Biochemist: A phenylalanine on a helix stands out at this site, a large aromatic ring for a binder to cover. The target is a phosphopantetheine attachment site from Pseudomonadota, possibly one domain of a larger protein.

Its sequence is: MSLIDTLQRHISTFISTEADLPADEIDLHSPLGALGVGSLLGTRLIGNLEEHFAVRLRPTLLFEHPSIAELASAVAGIVAGDQQKESAHV

The starting minibinder, 89 residues long, is: SSMSPEELRAFAELYLAFMEDLFEGITEWLEELFESGGPDQKEVASLLRIFEELIEDYEAIARKHGFDPRPVVRRQRRVLRELERRARQ

A model of the two together, with the target as the first chain:
């Protein structure tokens, strides 16, 4: 399973649980606001992603990448970049 | 090939408004963590770092596009100091 698929699933599960949405109502291309992700839940999502994937994320990513698919793709690029940086130091 | 100065300023205004919402969200979440009786210290530290980074981003974006950042920046720095103080209790 790709990193992007893993992130999409992770973000979708977070939203389903925290916004109390059935999984079949989660469209990967819908704006996060339309899924009930406001500023509070969006802040929690960023913190959750930072912890789970061990990366630093700017919360403005939510504005720049306002759907699950876009956010997952952006975070995947950051995670892959950090993994390459970590390997280069070793 | 890109946005006009007027379009860039309008986009920046939306971006600044979004960051103001994030300040409220972070404050609200930290207050919930403080009241839950044993907050995760790593999560508190992360949220405080994010808050400070947002103040810096807000100031830079506002000045770049001709907005006065000072009322918001002063207020949010005061909020940040209070949240930091509560995190040490």
């Amino acid at each position: 399973m790709s990193l992007i698929d893993t992130l999409q699933r992770h973000i979708s599960t977070f939203i389903s649980t925290e916004a109390d949405l059935p999984a079949d109502e989660i469209d990967l291309h819908s704006p996060l606001g339309a899924l009930g992700v406001g500023s509070l839940l969006g802040t929690r999502l960023i913190g959750n992603l930072e912890e789970h994937f061990a990366v630093r994320l700017r919360p403005t990513l939510l504005f720049e990448h306002p759907s699950i698919a876009e956010l997952a793709s952006a975070v995947a690029g950051i995670v892959a970049g950090d993994q390459q940086k970590e390997s280069a130091h070793v | 090939s890109s946005m006009s100065p007027e379009e860039l300023r309008a986009f920046a205004e939306l971006y600044l408004a979004f960051m103001e919402d994030l300040f409220e969200g972070i404050t609200e979440w930290l207050e919930e963590l403080f009241e839950s009786g044993g907050p995760d210290q790593k999560e508190v530290a992360s949220l405080l770092r994010i808050f400070e980074e947002l103040i810096e981003d807000y100031e830079a974006i506002a000045r770049k596009h001709g907005f006065d950042p000072r009322p918001v920046v002063r207020r949010q720095r005061r909020v940040l100091r209070e949240l930091e103080r509560r995190a040490r209790q």

Structural biologist: All the structures and effects on binding we discuss come from a prediction model, with none measured at the bench. The binder's helix 1 lies against that phenylalanine, target F63, and also reaches target T60, L40 and R44. Helix 2 faces target E50, R56 and P59.

Biochemist: Take the start as our reference. What does the first round, Y15R in helix 1, do?

Structural biologist: It is computed to be unfavorable. Binder Y15 rests against target T60, F63 and E64, hydrogen bonding to T60 and E64. Arginine could in principle pair with E64, but the variant cannot be placed reliably, so losing the ring is only a likely cause.

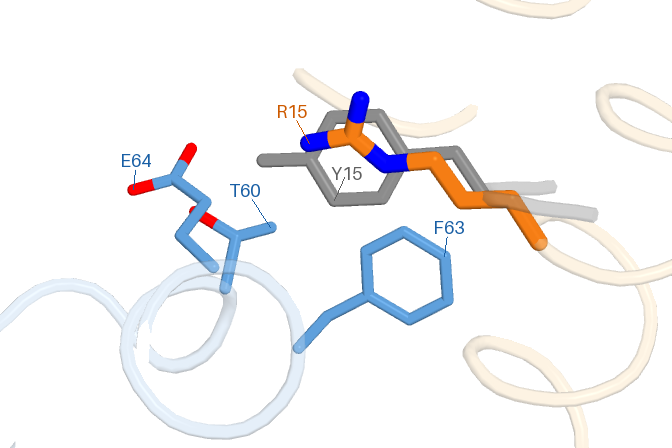
Y15R beside target T60, F63 and E64, with the old side chain gray, the new one orange and target residues blue. Each close-up shows one of several predicted models, with close polar atoms joined by dashes; a bond that most other predictions lack is treated as absent in the text.

Biochemist: And F11Y, one turn earlier?

Structural biologist: That mutation is computed to be favorable and joins the reference. Both rings lie against target F63, so the contacts don't explain what the hydroxyl adds.

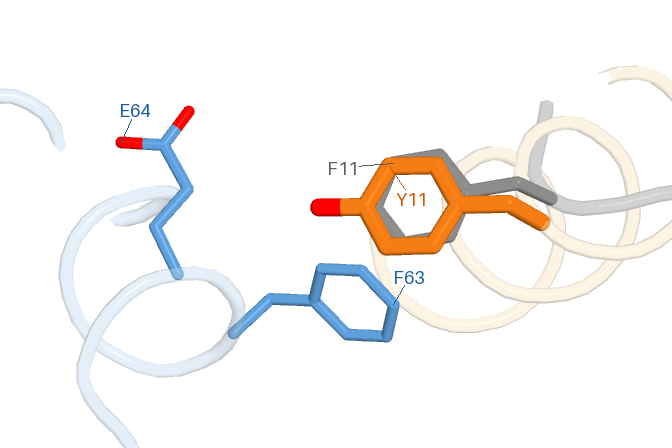
F11Y with target F63 and E64.

Biochemist: What about E53Y, in helix 2?

Structural biologist: The computed effect is unfavorable. The glutamate only grazes target R58, whereas tyrosine covers target R56, L57 and R58, and binder L54 gains contact with target P59. Perhaps the extra packing cannot repay the loss of a negative charge near those arginines.

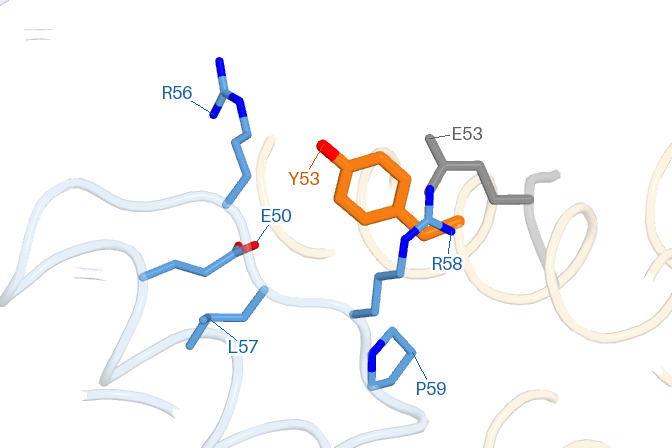
E53Y among target R56, L57, R58 and P59.

Biochemist: How does S46Y fare on the same helix?

Structural biologist: It is computed to be neutral, so serine stays. A hydrogen bond to target E50 gives way to packing against target T43 and G47 and hydrogen bonds to their backbone, apparently an even trade.

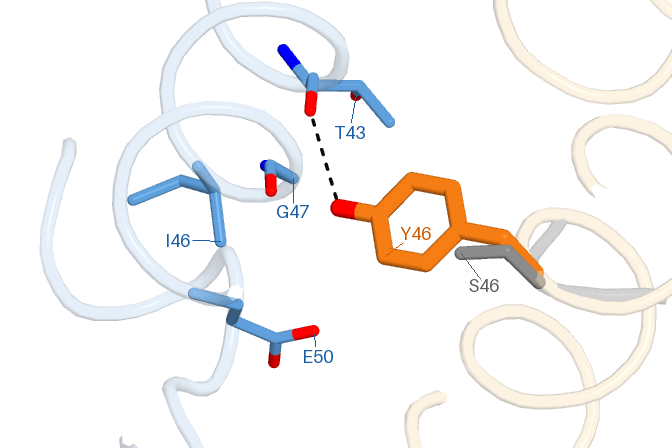
S46Y near target T43, G47 and E50, with the old binder superimposed on the new pose.

Biochemist: And R49Y, a turn further along?

Structural biologist: Against this reference, it is computed to be strongly unfavorable. Binder R49 touches target R56 despite their shared positive charge. Removing that repulsion might seem helpful, but the variant has no dependable pose, and the cause is unclear.

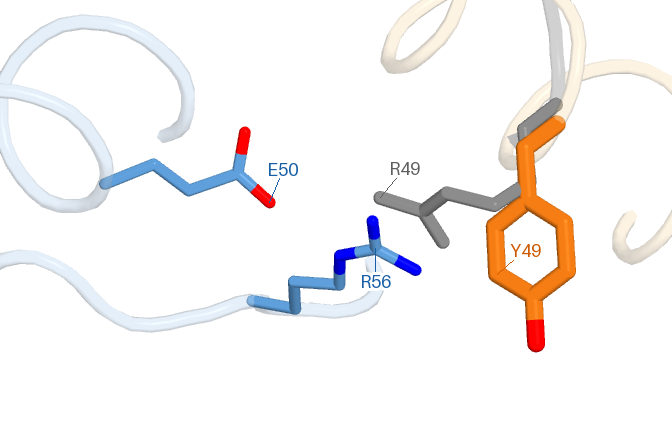
R49Y near target E50 and R56, with the variant overlaid on the earlier design's pose.

Biochemist: Back in helix 1, what happens with Y15I?

Structural biologist: This round is computed to be highly unfavorable. Isoleucine is hydrophobic, but has neither the ring that meets target T60, F63 and E64 nor the hydroxyl that bonds to E64. Its placement is uncertain, though together with Y15R it suggests that tyrosine particularly suits this spot.

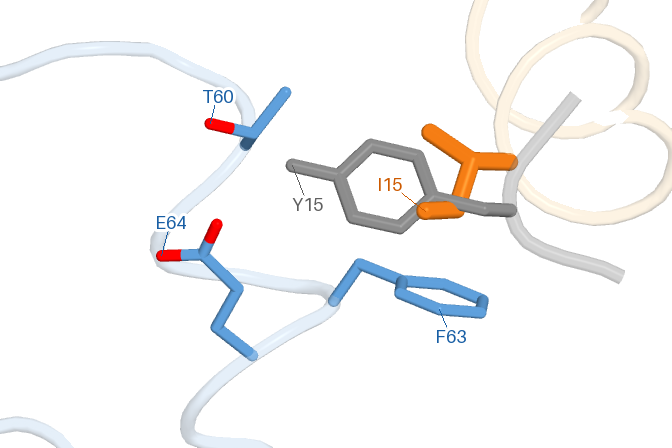
Y15I with target T60, F63 and E64.

Biochemist: What does W29Q do, further down that helix?

Structural biologist: It is computed to be unfavorable. Tryptophan spans target L40 and R44. Glutamine keeps the R44 contact and hydrogen bonds to target T43, but lets go of L40. A broad nonpolar face is probably worth more here than the new bond.

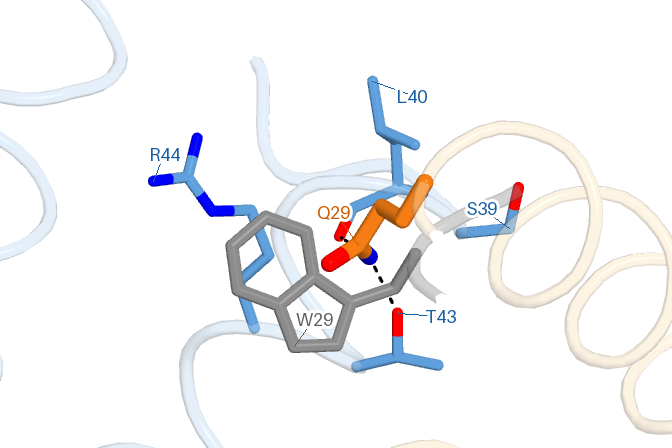
W29Q beside target L40, T43 and R44.

Biochemist: And L14W, also in helix 1?

Structural biologist: By a wide margin, that is computed to be unfavorable. Binder L14 shares target F63 with binder Y11, Y15 and F18. Tryptophan may overcrowd this cluster, although there is no trustworthy pose to confirm it.

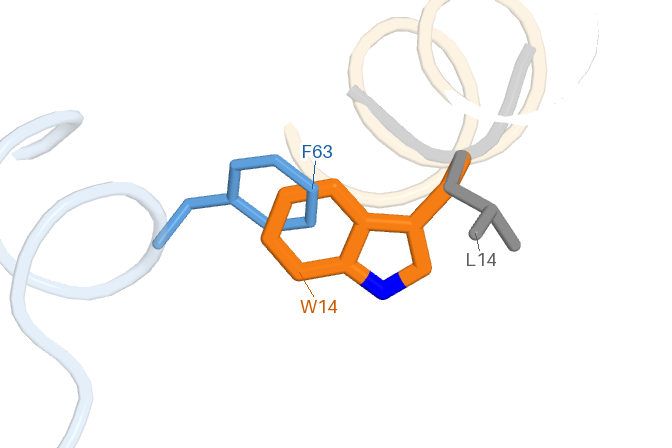
L14W by target F63, with the variant overlaid on the earlier design's pose.

Biochemist: What comes of reversing a charge in helix 2 with E43R?

Structural biologist: The reversal is computed to be favorable, and the reference now carries it with F11Y. Glutamate has no lasting contact, while arginine forms salt bridges with target E50 and E51, lies over target G47 and hydrogen bonds to its backbone. Matching this acidic patch plausibly explains the gain. Elsewhere, binder E28 meets target L40 and binder E32 pairs with target R44, as binder I26 leaves target T43.

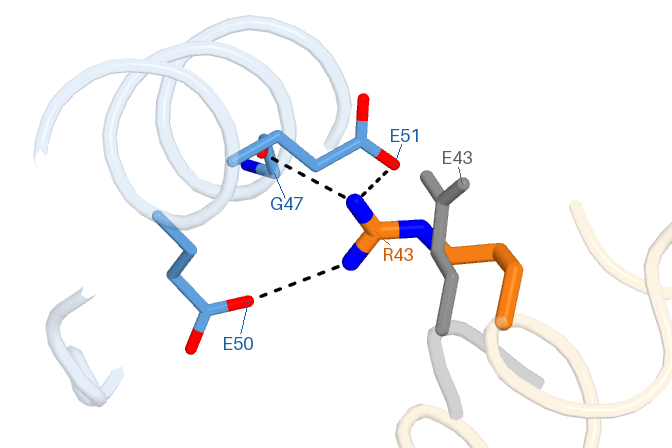
E43R with target G47, E50 and E51.

Biochemist: How about I50T, two turns along?

Structural biologist: It is computed to be strongly favorable and is carried forward too. Threonine preserves isoleucine's contact with target P59 and adds a hydrogen bond to target R56. With both a methyl and a hydroxyl, it seems suited to this boundary between nonpolar and charged surface.

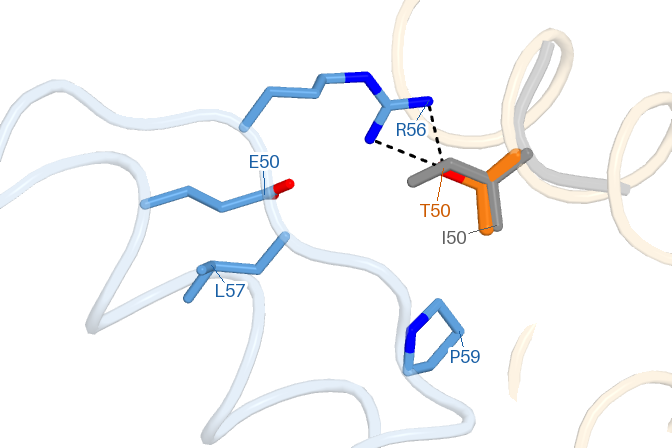
I50T among target E50, R56, L57 and P59.

Biochemist: And L54Y, on the next turn?

Structural biologist: That one is computed to be very unfavorable. Leucine sits against target P59, but tyrosine meets target S39 instead. Binder Y15 loses its packing with target E64, binder W29 leaves target G47, and binder R43 loses its salt bridge to target E50. Such scattered losses suggest that the larger ring shifts the whole binder.

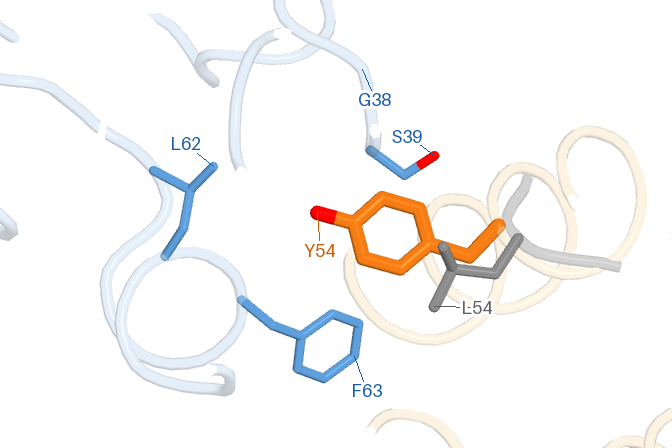
L54Y near target S39, L62 and F63, with the old binder superimposed on the new pose.

Biochemist: What does R49Y do in the present reference?

Structural biologist: Here it is computed to be neutral, and it isn't kept. Tyrosine leans on target R56, replacing the close approach of like charges. The reference has acquired E43R and I50T since the earlier attempt, so the background appears to matter, though we can't separate their roles.

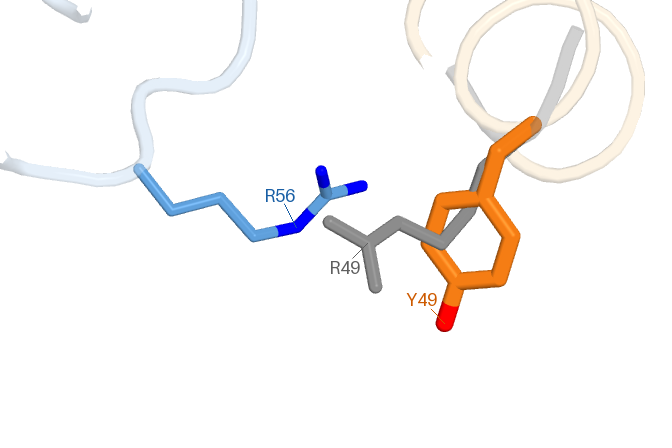
R49Y beside target R56.

Biochemist: What about the isomer swap L54I in helix 2?

Structural biologist: The swap is computed to be unfavorable. Contact with target P59 disappears at this position, although binder E53 gains packing and a salt bridge with target R58. Isoleucine branches nearer the backbone, and taken with L54Y, this points to a need for leucine's shape.

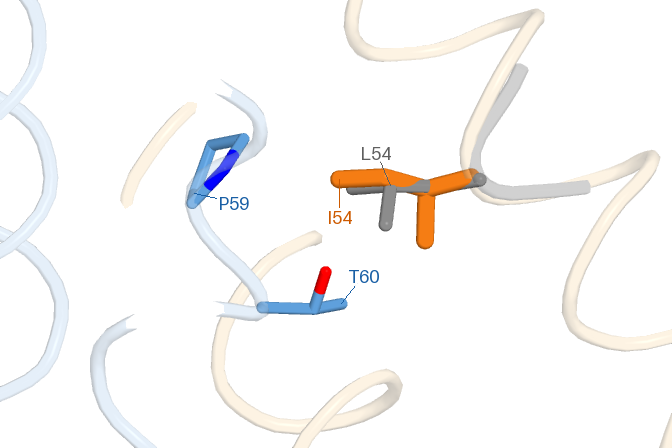
L54I with target P59 and T60.

Biochemist: And shortening a helix 2 side chain with R49A?

Structural biologist: No appreciable change is computed, so arginine remains. Alanine removes the positive charge near target R56 and makes no stable contact of its own. Binder R49 apparently contributes little overall in this reference.

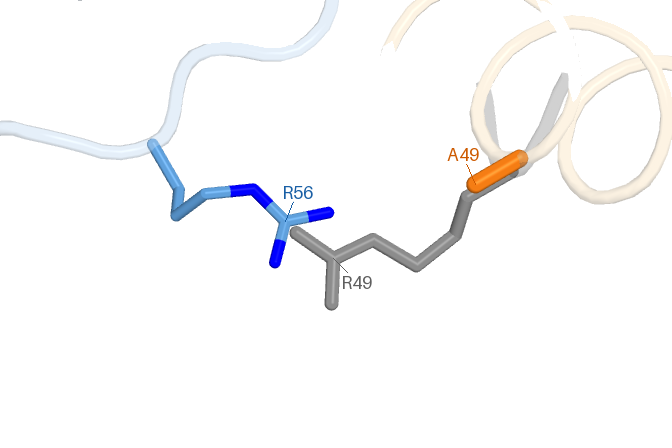
R49A next to target R56.

Biochemist: How does F18M in helix 1 turn out?

Structural biologist: It is computed to be unfavorable. Phenylalanine touches target L62 and F63, while methionine reaches only F63. Binder L22 picks up F63, but binder Y11 and L14 both lose it. The rigid ring may organize its neighbors in a way a flexible chain cannot.

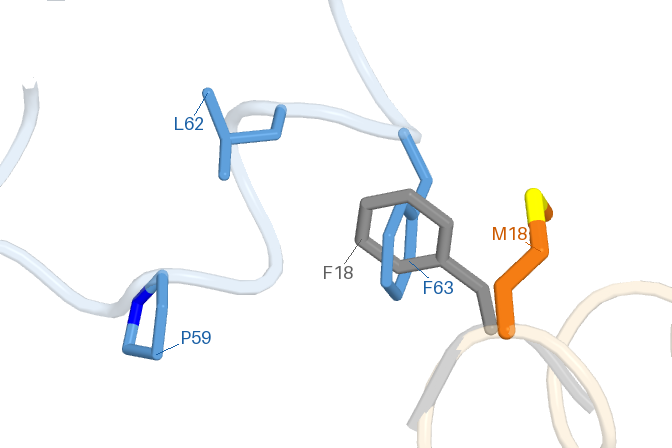
F18M among target P59, L62 and F63.

Biochemist: And G25A, in the same helix?

Structural biologist: That is computed to be neutral, leaving the reference unchanged. Glycine skims target S39, L40 and T43, and alanine's methyl settles against S39 and L40. However, binder D21 loses its backbone hydrogen bond with S39, and binder W29 loses target L40 and G47, which may cancel the benefit.

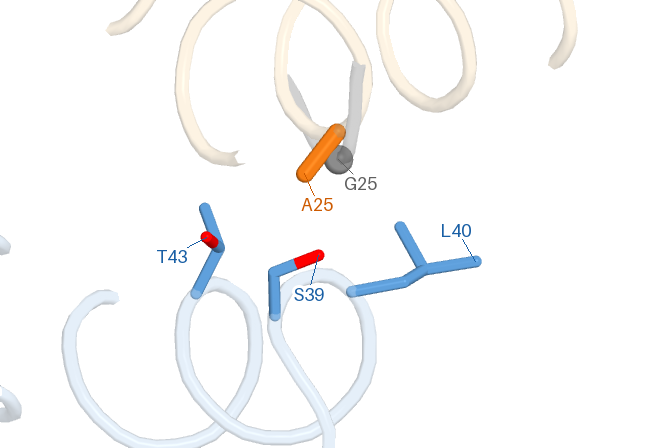
G25A with target S39, L40 and T43.

Biochemist: Which design is best overall?

Structural biologist: The one combining F11Y, E43R and I50T. It is computed to be far more favorable than the start, with a confidently predicted interface.

Its sequence is: SSMSPEELRAYAELYLAFMEDLFEGITEWLEELFESGGPDQKRVASLLRTFEELIEDYEAIARKHGFDPRPVVRRQRRVLRELERRARQ

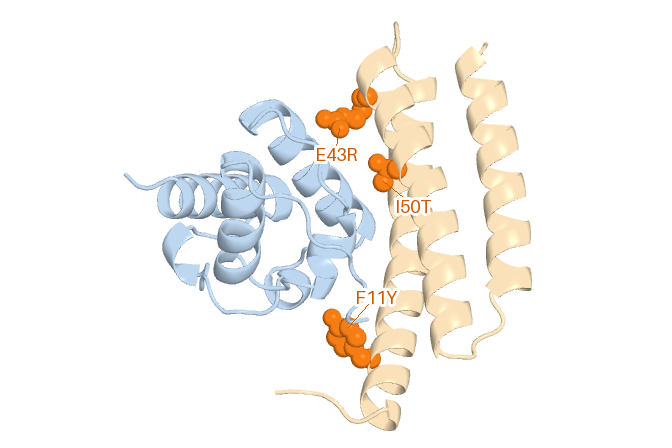
The whole final complex, with the target pale blue, the binder pale orange and the side chains from F11Y, E43R and I50T as orange spheres.

Biochemist: So what does this target want from a binder?

Structural biologist: On helix 1, the predictions favor a largely aromatic cluster around target F63: tyrosine at 11, leucine at 14, phenylalanine at 18, and a tyrosine at 15 that also hydrogen bonds to target T60 and E64. Tryptophan at 29 supplies a broad face for target L40 and R44. On helix 2, they favor arginine at 43 for target E50 and E51, a small polar threonine at 50 for target R56 and P59, and leucine at 54 against P59.

They weigh against giving up the rings at binder positions 15, 18 and 29, putting bulky aromatics at 14, 53 or 54, or moving the branch at 54. Added packing at 25 or 46 brings no predicted gain, and tyrosine at 49 is tolerated only in the later background. A new contact is best judged together with the ones it displaces.